# Reading a nanobody interface on a Roadblock/LAMTOR2 domain

The target is a Roadblock/LAMTOR2 domain-containing protein from Parapedobacter, and the sequence here may be just one domain of it. The site takes in the N-terminal helix, part of a later helix, and nearby loops and strand ends.

Target: MKNQDDMKAFLENINELVFVVCEANGGAFTAIEGNLGLIAMGDSEESLHTAIREQVNTFFKGKFSGIVRVRTFTDTVLSITPRP

Starting nanobody, 125 residues: QVQLVESGGGSVQAGGSLRLSCAASGRIGSNYFMAWFRQAPGKERENVAVIKWGSGRTYYAESVKGRFTISRDNAKNTVYLQMNSLKPEDTAVYYCAAIDISSSTKTIDDIKVYWGQGTQVTVSS

Structure prediction before any mutation:
Amino acid sequence: MKNQDDMKAFLENINELVFVVCEANGGAFTAIEGNLGLIAMGDSEESLHTAIREQVNTFFKGKFSGIVRVRTFTDTVLSITPRP
Amino acid sequence: QVQLVESGGGSVQAGGSLRLSCAASGRIGSNYFMAWFRQAPGKERENVAVIKWGSGRTYYAESVKGRFTISRDNAKNTVYLQMNSLKPEDTAVYYCAAIDISSSTKTIDDIKVYWGQGTQVTVSS
């Protein structure tokens, strides 16, 4: 079996990756792609995106073809005061 | 160590359907991908469909999108390929693969793969 050729064919069909971004206190970012286990970190949006590209290119040996989605979750807290 | 046994292959007329099964012996971790590959005579083996065991996320080759569905049954440790609207160009030996990608996997060279023996699918016009 030509394992590397077969894995290349498998990886070509993985044409969409989703990184979910977690923002730590102090503005640092961690992005996790949960299906391949890719992790990227950055101190800014720009450095995070650069780190994501580097992780994808390292894992795929420069052969990734497709899209990378970067999803960020935010929440907003509303305080509700009881009426007298 | 994972051992895989495919079944469900056979002959069918164009437009017909077949369901392939792949029973795994051994542990399939949540980080594994299960995949179907196929190889027609004189051609390189190609990936047809992929499912991530833990999440159920699926991927398909463009040539089979909308016609083939990969699925899994956790209780039976089995993966399926439902093949509908079959065409003569789908004729091939179909292989099941278990693909172990862990957090320690740095590149494609580190991926561990377990292969089944294959099952023949023949689609006549």

Every structure and every verdict on binding here comes from computation rather than experiment. Numbering runs sequentially along each chain, with no antibody scheme. Each step makes substitutions in the incumbent, the best binder so far, and is judged against it.

## Phe33 and the surrounding binder loops

Step 1 changes Phe33 to Asn in CDR1. The starting nanobody cannot be placed reliably on the target, so Phe33 has no known partners. The short version: likely worse binding. The variant has no dependable placement either, though losing an aromatic ring may remove useful hydrophobic surface.

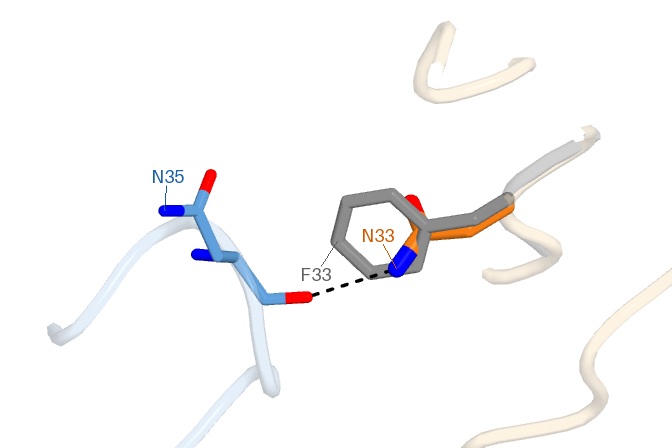
Phe33 to Asn near target Asn35, with the old binder laid onto the new pose, the old side chain gray, the new one orange and the target blue. Only one of the repeated predictions is pictured each time, with dashes for its possible hydrogen bonds; only those that persist from model to model count as bonds in the text.

Step 2 combines Phe33 to Trp, Tyr59 to Arg in CDR2 and Ile101 to Gly in CDR3, all without established contacts. Where these are made, predicted affinity slips. The pose stays uncertain, and the loss cannot be pinned on any one substitution.

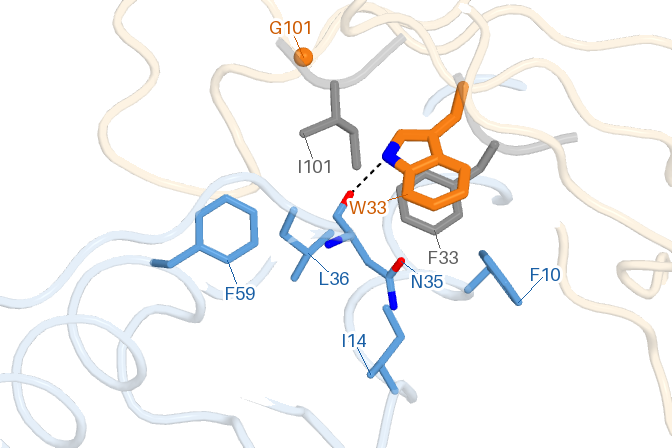
Phe33 to Trp and Ile101 to Gly, with target Phe10, Ile14, Asn35, Leu36 and Phe59.

Step 3 pairs Phe33 to Gln with Thr105 to Asp in CDR3, again with no known partners. Introduced into the incumbent, the pair produces a predicted loss in binding. Both add polarity, but no trustworthy structure shows whether that matters.

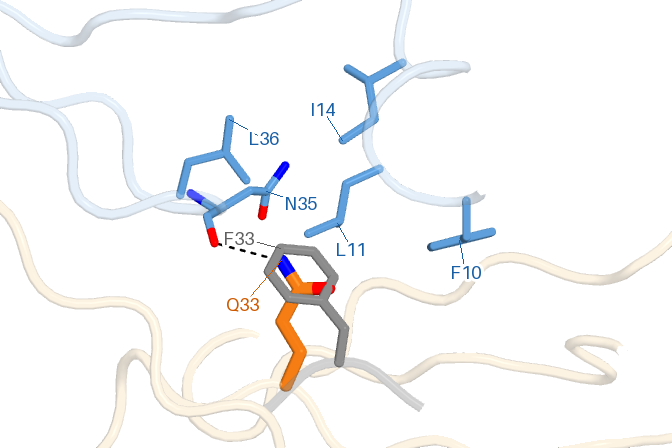
Phe33 to Gln beside target Phe10, Leu11, Ile14, Asn35 and Leu36.

Step 4 tries Phe33 to Ile with Ile108 to Val, whose surroundings are equally undefined. Judged against the incumbent, this confers diminished binding in the model. Both side chains shrink while staying hydrophobic, and the placement remains unresolved.

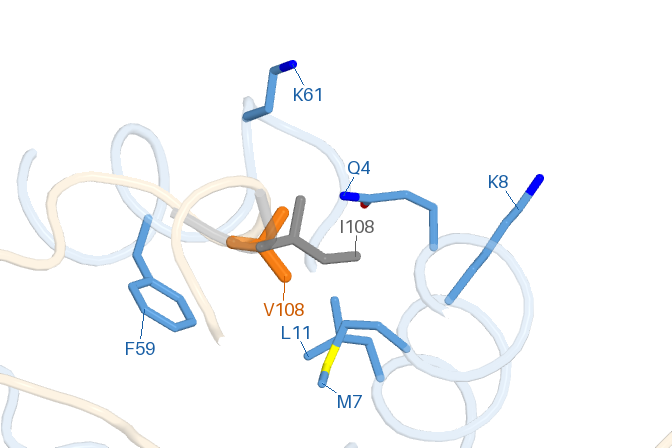
Ile108 to Val among target Met7, Lys8, Leu11, Phe59 and Lys61.

Step 5 changes only Ile111 to Val, at a CDR3 position with no assigned contact. This likely leaves complex formation about where it was, and the incumbent stays. With neither version docked convincingly, that says little about the missing methyl group.

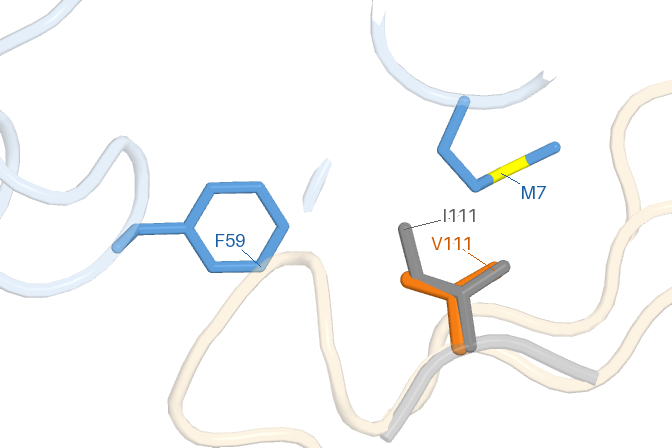
Ile111 to Val near target Met7 and Phe59.

Step 6 brings together Val50 to Thr, Thr105 to Phe and Asp109 to Asn, none with known partners. In short, binding is likely worse. No reliable interface emerges to explain why.

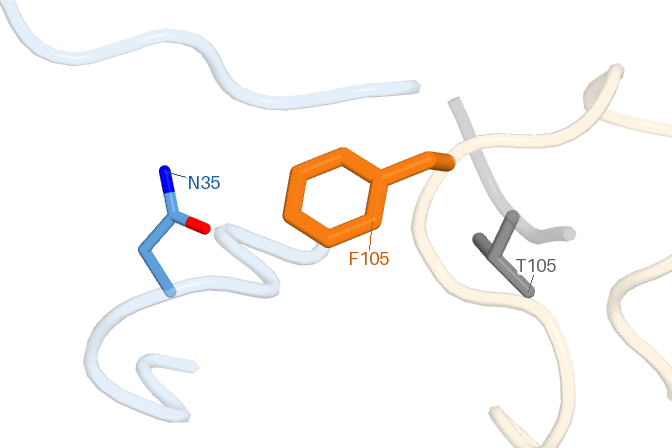
Thr105 to Phe near target Asn35, with the old binder laid onto the new pose.

Step 7 changes Thr107 to Trp and Asp109 to Tyr, in a CDR3 whose contacts are still unknown. Computed affinity drops. The pose remains doubtful, so simply adding aromatic bulk here does not appear to be enough.

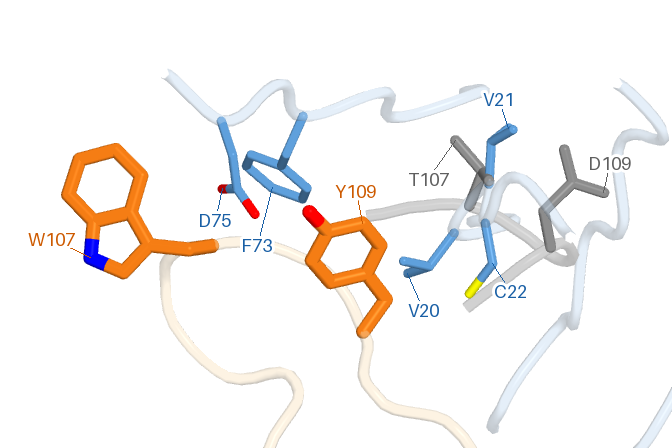
Thr107 to Trp and Asp109 to Tyr near target Val20, Val21, Cys22, Phe73 and Asp75, with the old binder laid onto the new pose.

Step 8 makes Lys52 to Arg and Ser55 to Gly in CDR2, also without defined partners. The pair produces an expected loss in binding. It keeps the positive charge and removes a hydroxyl, but the uncertain geometry offers no explanation.

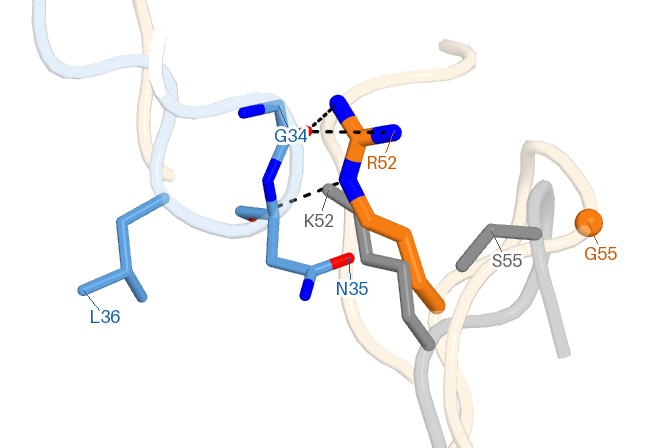
Lys52 to Arg and Ser55 to Gly beside target Gly34, Asn35 and Leu36.

Step 9 combines Phe33 to Gly, Ile101 to Leu and Asp109 to Gln, with no contacts to go on. Against the incumbent, the set confers weaker predicted binding and no settled pose. Every variant replacing Phe33 has fared worse, although only the Asn version tests that position alone.

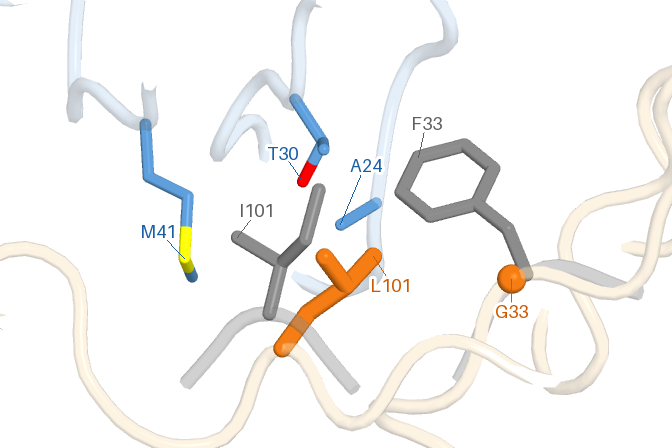
Phe33 to Gly and Ile101 to Leu near target Ala24, Thr30 and Met41, with the old binder laid onto the new pose.

## CDR3 and CDR2 along the target helices

Step 10 changes Ile108 to Tyr and Val113 to Pro, both still without known partners. The pair likely favors complex formation, and the variant becomes the incumbent.

There is now a credible pose. Tyr108 lies against target Lys8, Leu11, Phe60 and Lys61, and its backbone hydrogen-bonds to that of target Phe59. Pro113 rests on target Asn3 and Met7. The ring plausibly bridges the two helical regions while proline stiffens CDR3, but their shares of the gain cannot be separated.

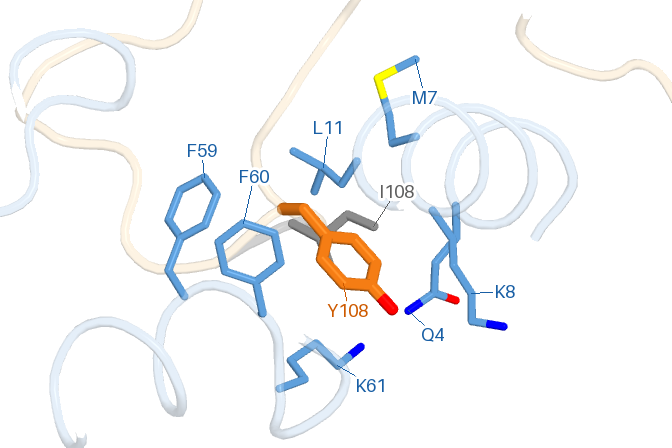
Ile108 to Tyr among target Met7, Lys8, Leu11, Phe59, Phe60 and Lys61.

Step 11 makes Tyr59 to Leu, Thr105 to Ser and Ile111 to Val. The binder's Tyr59 covers target Asn13 and Ile14, and Thr105 has no steady partner. Ile111 touches target Met7 and hydrogen-bonds through its backbone to Asn3. The short version: likely far worse binding. The pose is no longer dependable. Trimming the two residues with clear contacts is a reasonable suspect, though neither is tested alone here.

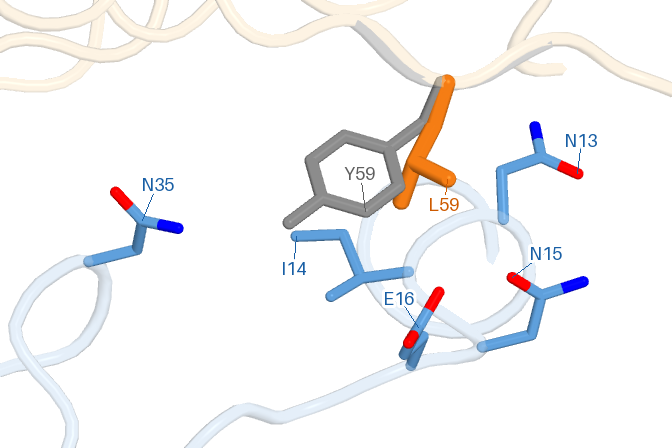
Tyr59 to Leu near target Asn13, Ile14 and Glu16, with the variant laid onto the earlier design's pose.

Step 12 changes only Val50 to Ile, at a CDR2 position that sits against target Phe10. With this substitution, predicted affinity climbs sharply, and it is carried forward.

Ile50 still meets Phe10. The binder's Ala35 now reaches that ring too, and its Tyr59 gains a hydrogen bond to the backbone of target Glu16. The extra carbon probably fills space beside Phe10 and seats the neighboring residues better, while keeping valine's β-branched shape.

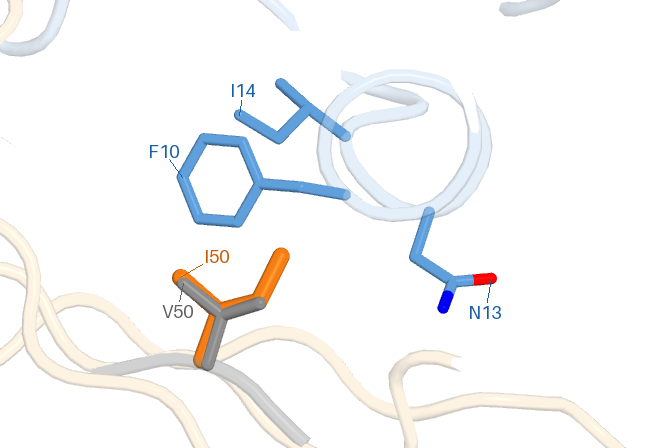
Val50 to Ile beside target Phe10, Asn13 and Ile14.

Step 13 combines Arg57 to Trp, Tyr108 to Asp and Asp109 to Arg. Arg57 forms a salt bridge with target Glu16, and Asp109 forms one with target Lys61. Tyr108 contacts target Leu11, Phe60 and Lys61. Introduced into the incumbent, the set produces a large predicted loss in binding.

The variant cannot be placed with confidence. It gives up both charge pairs, would put a positive charge by Lys61, and would bring a carboxylate to a hydrophobic patch. Any of these could account for the loss.

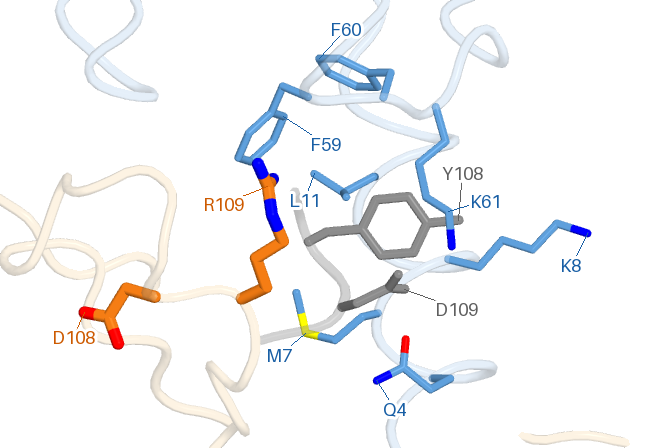
Tyr108 to Asp and Asp109 to Arg near target Leu11, Phe60 and Lys61, with the variant laid onto the earlier design's pose.

## CDR2 and the target loops

Step 14 makes Lys52 to Arg, Tyr59 to Ile and Ile111 to Val. Lys52 lies along target Asn35 and hydrogen-bonds to the backbone of Gly34 and Asn35. Tyr59 contacts target Asn13, Ile14 and the Glu16 backbone, and Ile111 touches Met7. Judged against the incumbent, these confer much diminished binding in the model.

Arg52 still hydrogen-bonds to Asn35, but the bonds to the loop's backbone are gone, as is the bond from binder Ser55 to Asn35. Ile59 keeps the packing but has no hydroxyl for Glu16. Val111 keeps Met7 and adds a backbone bond to Asn3, while Tyr108 picks up Met7. The disrupted CDR2 hydrogen bonds seem the likeliest cost.

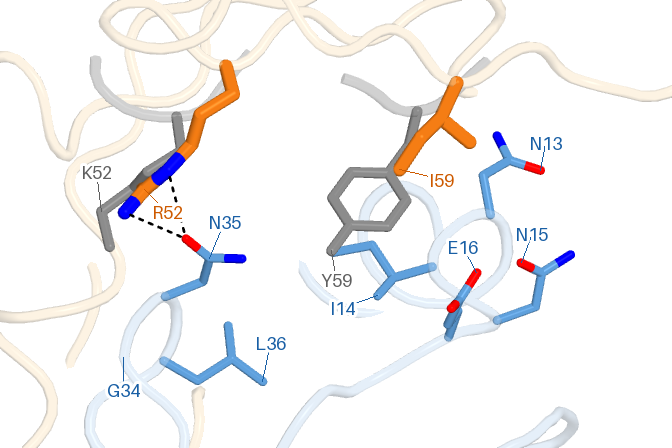
Lys52 to Arg and Tyr59 to Ile with target Asn13, Ile14, Glu16, Gly34 and Asn35.

Step 15 pairs Ile50 to Met with Lys52 to Ser, changing a contact with target Phe10 and the link to the Gly34 and Asn35 backbone. The pair likely disfavors complex formation by a wide margin.

Met50 reaches target Asn13 and Ile14 as well as Phe10, and Ser52 still hydrogen-bonds to Asn35. However, binder Ala35 loses Phe10, Tyr59 loses its Glu16 bond, and Ile101 leaves target Phe59. Flexible methionine may seat the interface less well, or serine may be too short for the loop backbone. Touching more residues need not mean a better fit.

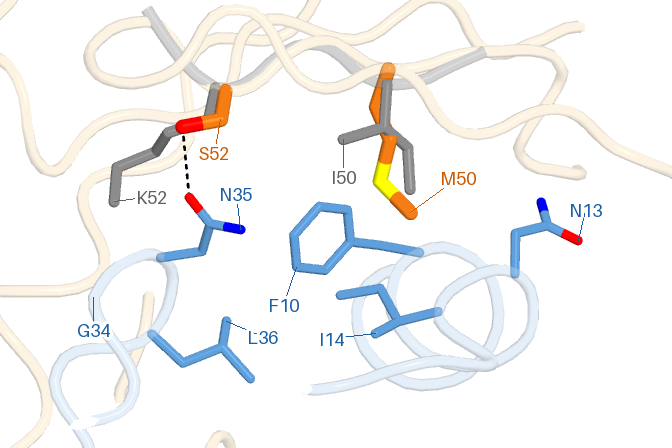
Ile50 to Met and Lys52 to Ser with target Phe10, Asn13, Ile14, Gly34 and Asn35.

## The rim and base of CDR3

Step 16 makes Ser102 to Pro, Lys106 to Ile and Lys112 to Thr. Ser102 and Lys112 have no lasting contact, and Lys106 only grazes target Thr58 and Phe59. In brief, binding is likely better, and all three substitutions join the incumbent.

The new residues stay peripheral: Pro102 brushes target Leu36, Ile106 the same Thr58 and Phe59, and Thr112 Asn3. Elsewhere, Ile50 gains target Ile14 and Tyr108 gains Met7, while Lys52 loses Gly34, Ile101 loses Leu36 and Tyr108 loses Phe60. This mixed exchange does not explain the gain. A stiffer loop, or less positive charge near the target's lysines, might.

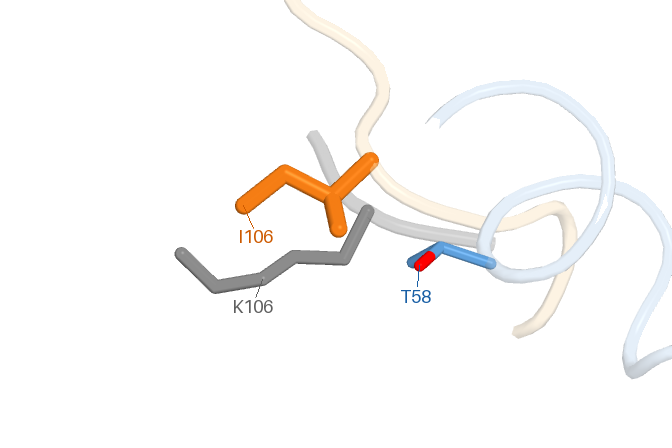
Lys106 to Ile beside target Thr58.

Step 17 combines Gly54 to Ser with Ile99 to Leu. Gly54 has no steady partner, whereas Ile99 sits against target Met7 and Phe10. Where these are made, modelled affinity slips.

Ser54 finds no partner, and Leu99 keeps both. Thr107 gains target Lys61, and Tyr108 gains packing and a backbone bond with target Phe59. Yet binder Ala35 and Phe37 lose Phe10, and Ile50 loses Ile14, suggesting a shift away from the hydrophobic center.

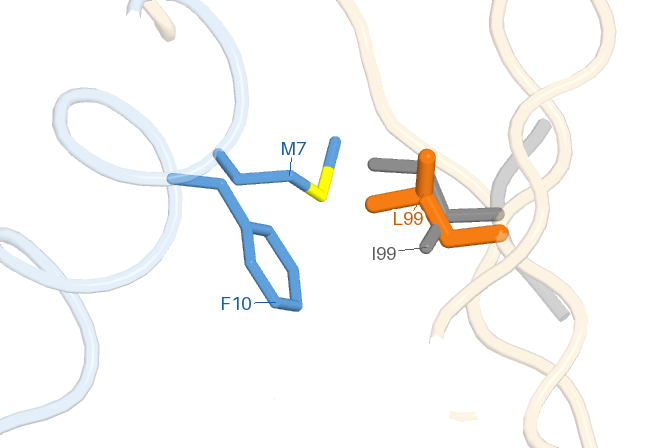
Ile99 to Leu against target Met7 and Phe10.

Step 18 tests Ile99 to Leu alone, at the same contact with target Met7 and Phe10. It produces a predicted loss in binding, so Ser54 is not needed for a decline. Leu99 keeps both partners, and the same gains appear at Thr107 and Tyr108, but Tyr108 leaves Met7. The two side chains are isomers, so shape is the probable issue: moving the branch outward seems to reposition CDR3.

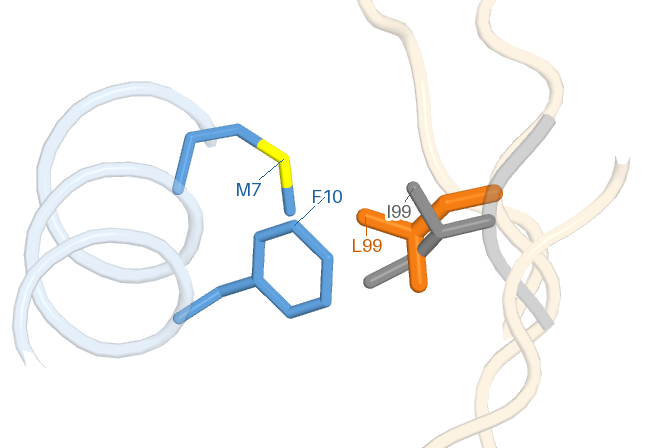
Ile99 to Leu on its own, with target Met7 and Phe10.

Step 19 pairs Ile99 to Leu with Thr112 to Leu. Ile99 contacts target Met7 and Phe10, while Thr112 only skims Asn3. Against the incumbent, this confers greatly diminished predicted binding, and the pose becomes unreliable. Since Leu99 alone costs less, Leu112 appears to add to the damage, at least in this combination, though no contacts show how.

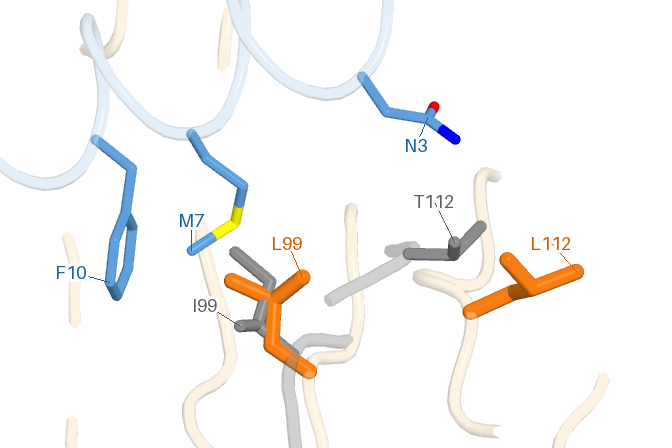
Ile99 to Leu and Thr112 to Leu near target Asn3, Met7 and Phe10, with the variant laid onto the earlier design's pose.

## The whole interface

The best design is the one from step 16, carrying Val50 to Ile, Ser102 to Pro, Lys106 to Ile, Ile108 to Tyr, Lys112 to Thr and Val113 to Pro. It is predicted to bind far better than the start, with moderate confidence in the modelled interface.

Final nanobody: QVQLVESGGGSVQAGGSLRLSCAASGRIGSNYFMAWFRQAPGKERENVAIIKWGSGRTYYAESVKGRFTISRDNAKNTVYLQMNSLKPEDTAVYYCAAIDIPSSTITYDDITPYWGQGTQVTVSS

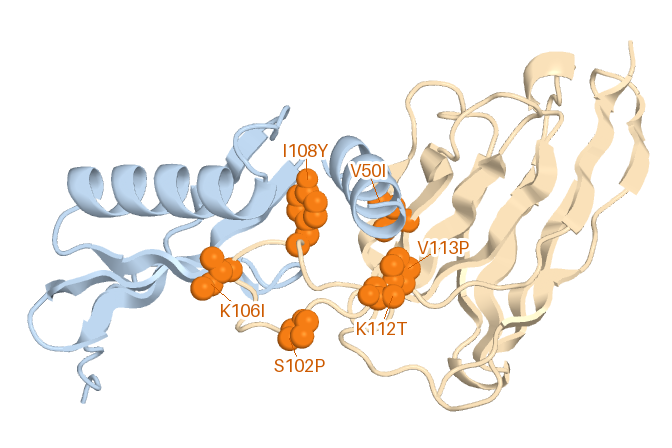
The final complex, with the target pale blue, the binder pale orange and side chains that differ from the start as orange spheres.

The predictions favor a close hydrophobic fit around target Phe10 and Met7. Binder Phe33, Ala35, Phe37, Ile50 and Ile99 gather around Phe10, while Ile99, Tyr108, Ile111 and Pro113 cover Met7. The clearest evidence comes from single substitutions: Ile beats Val at 50 and Leu at 99, and Phe beats Asn at 33. Tyr108, which also spans target Leu11 and Lys61, is supported only together with Pro113.

Around that center, the models favor matched polar groups. Binder Arg57 pairs with target Glu16, Asp109 with Lys61, and framework Arg45 with Asp6, though the last is never varied. Lys52 and Ser55 hydrogen-bond to target Asn35, and Tyr59 supplies a ring for Ile14 and a hydrogen bond to the Glu16 backbone.

The predictions argue against removing those charge pairs, replacing Lys52 or either contacting tyrosine, and putting Leu at 112, although that evidence comes from combined substitutions. Above all, they argue against treating similar hydrophobic side chains as interchangeable next to target Phe10.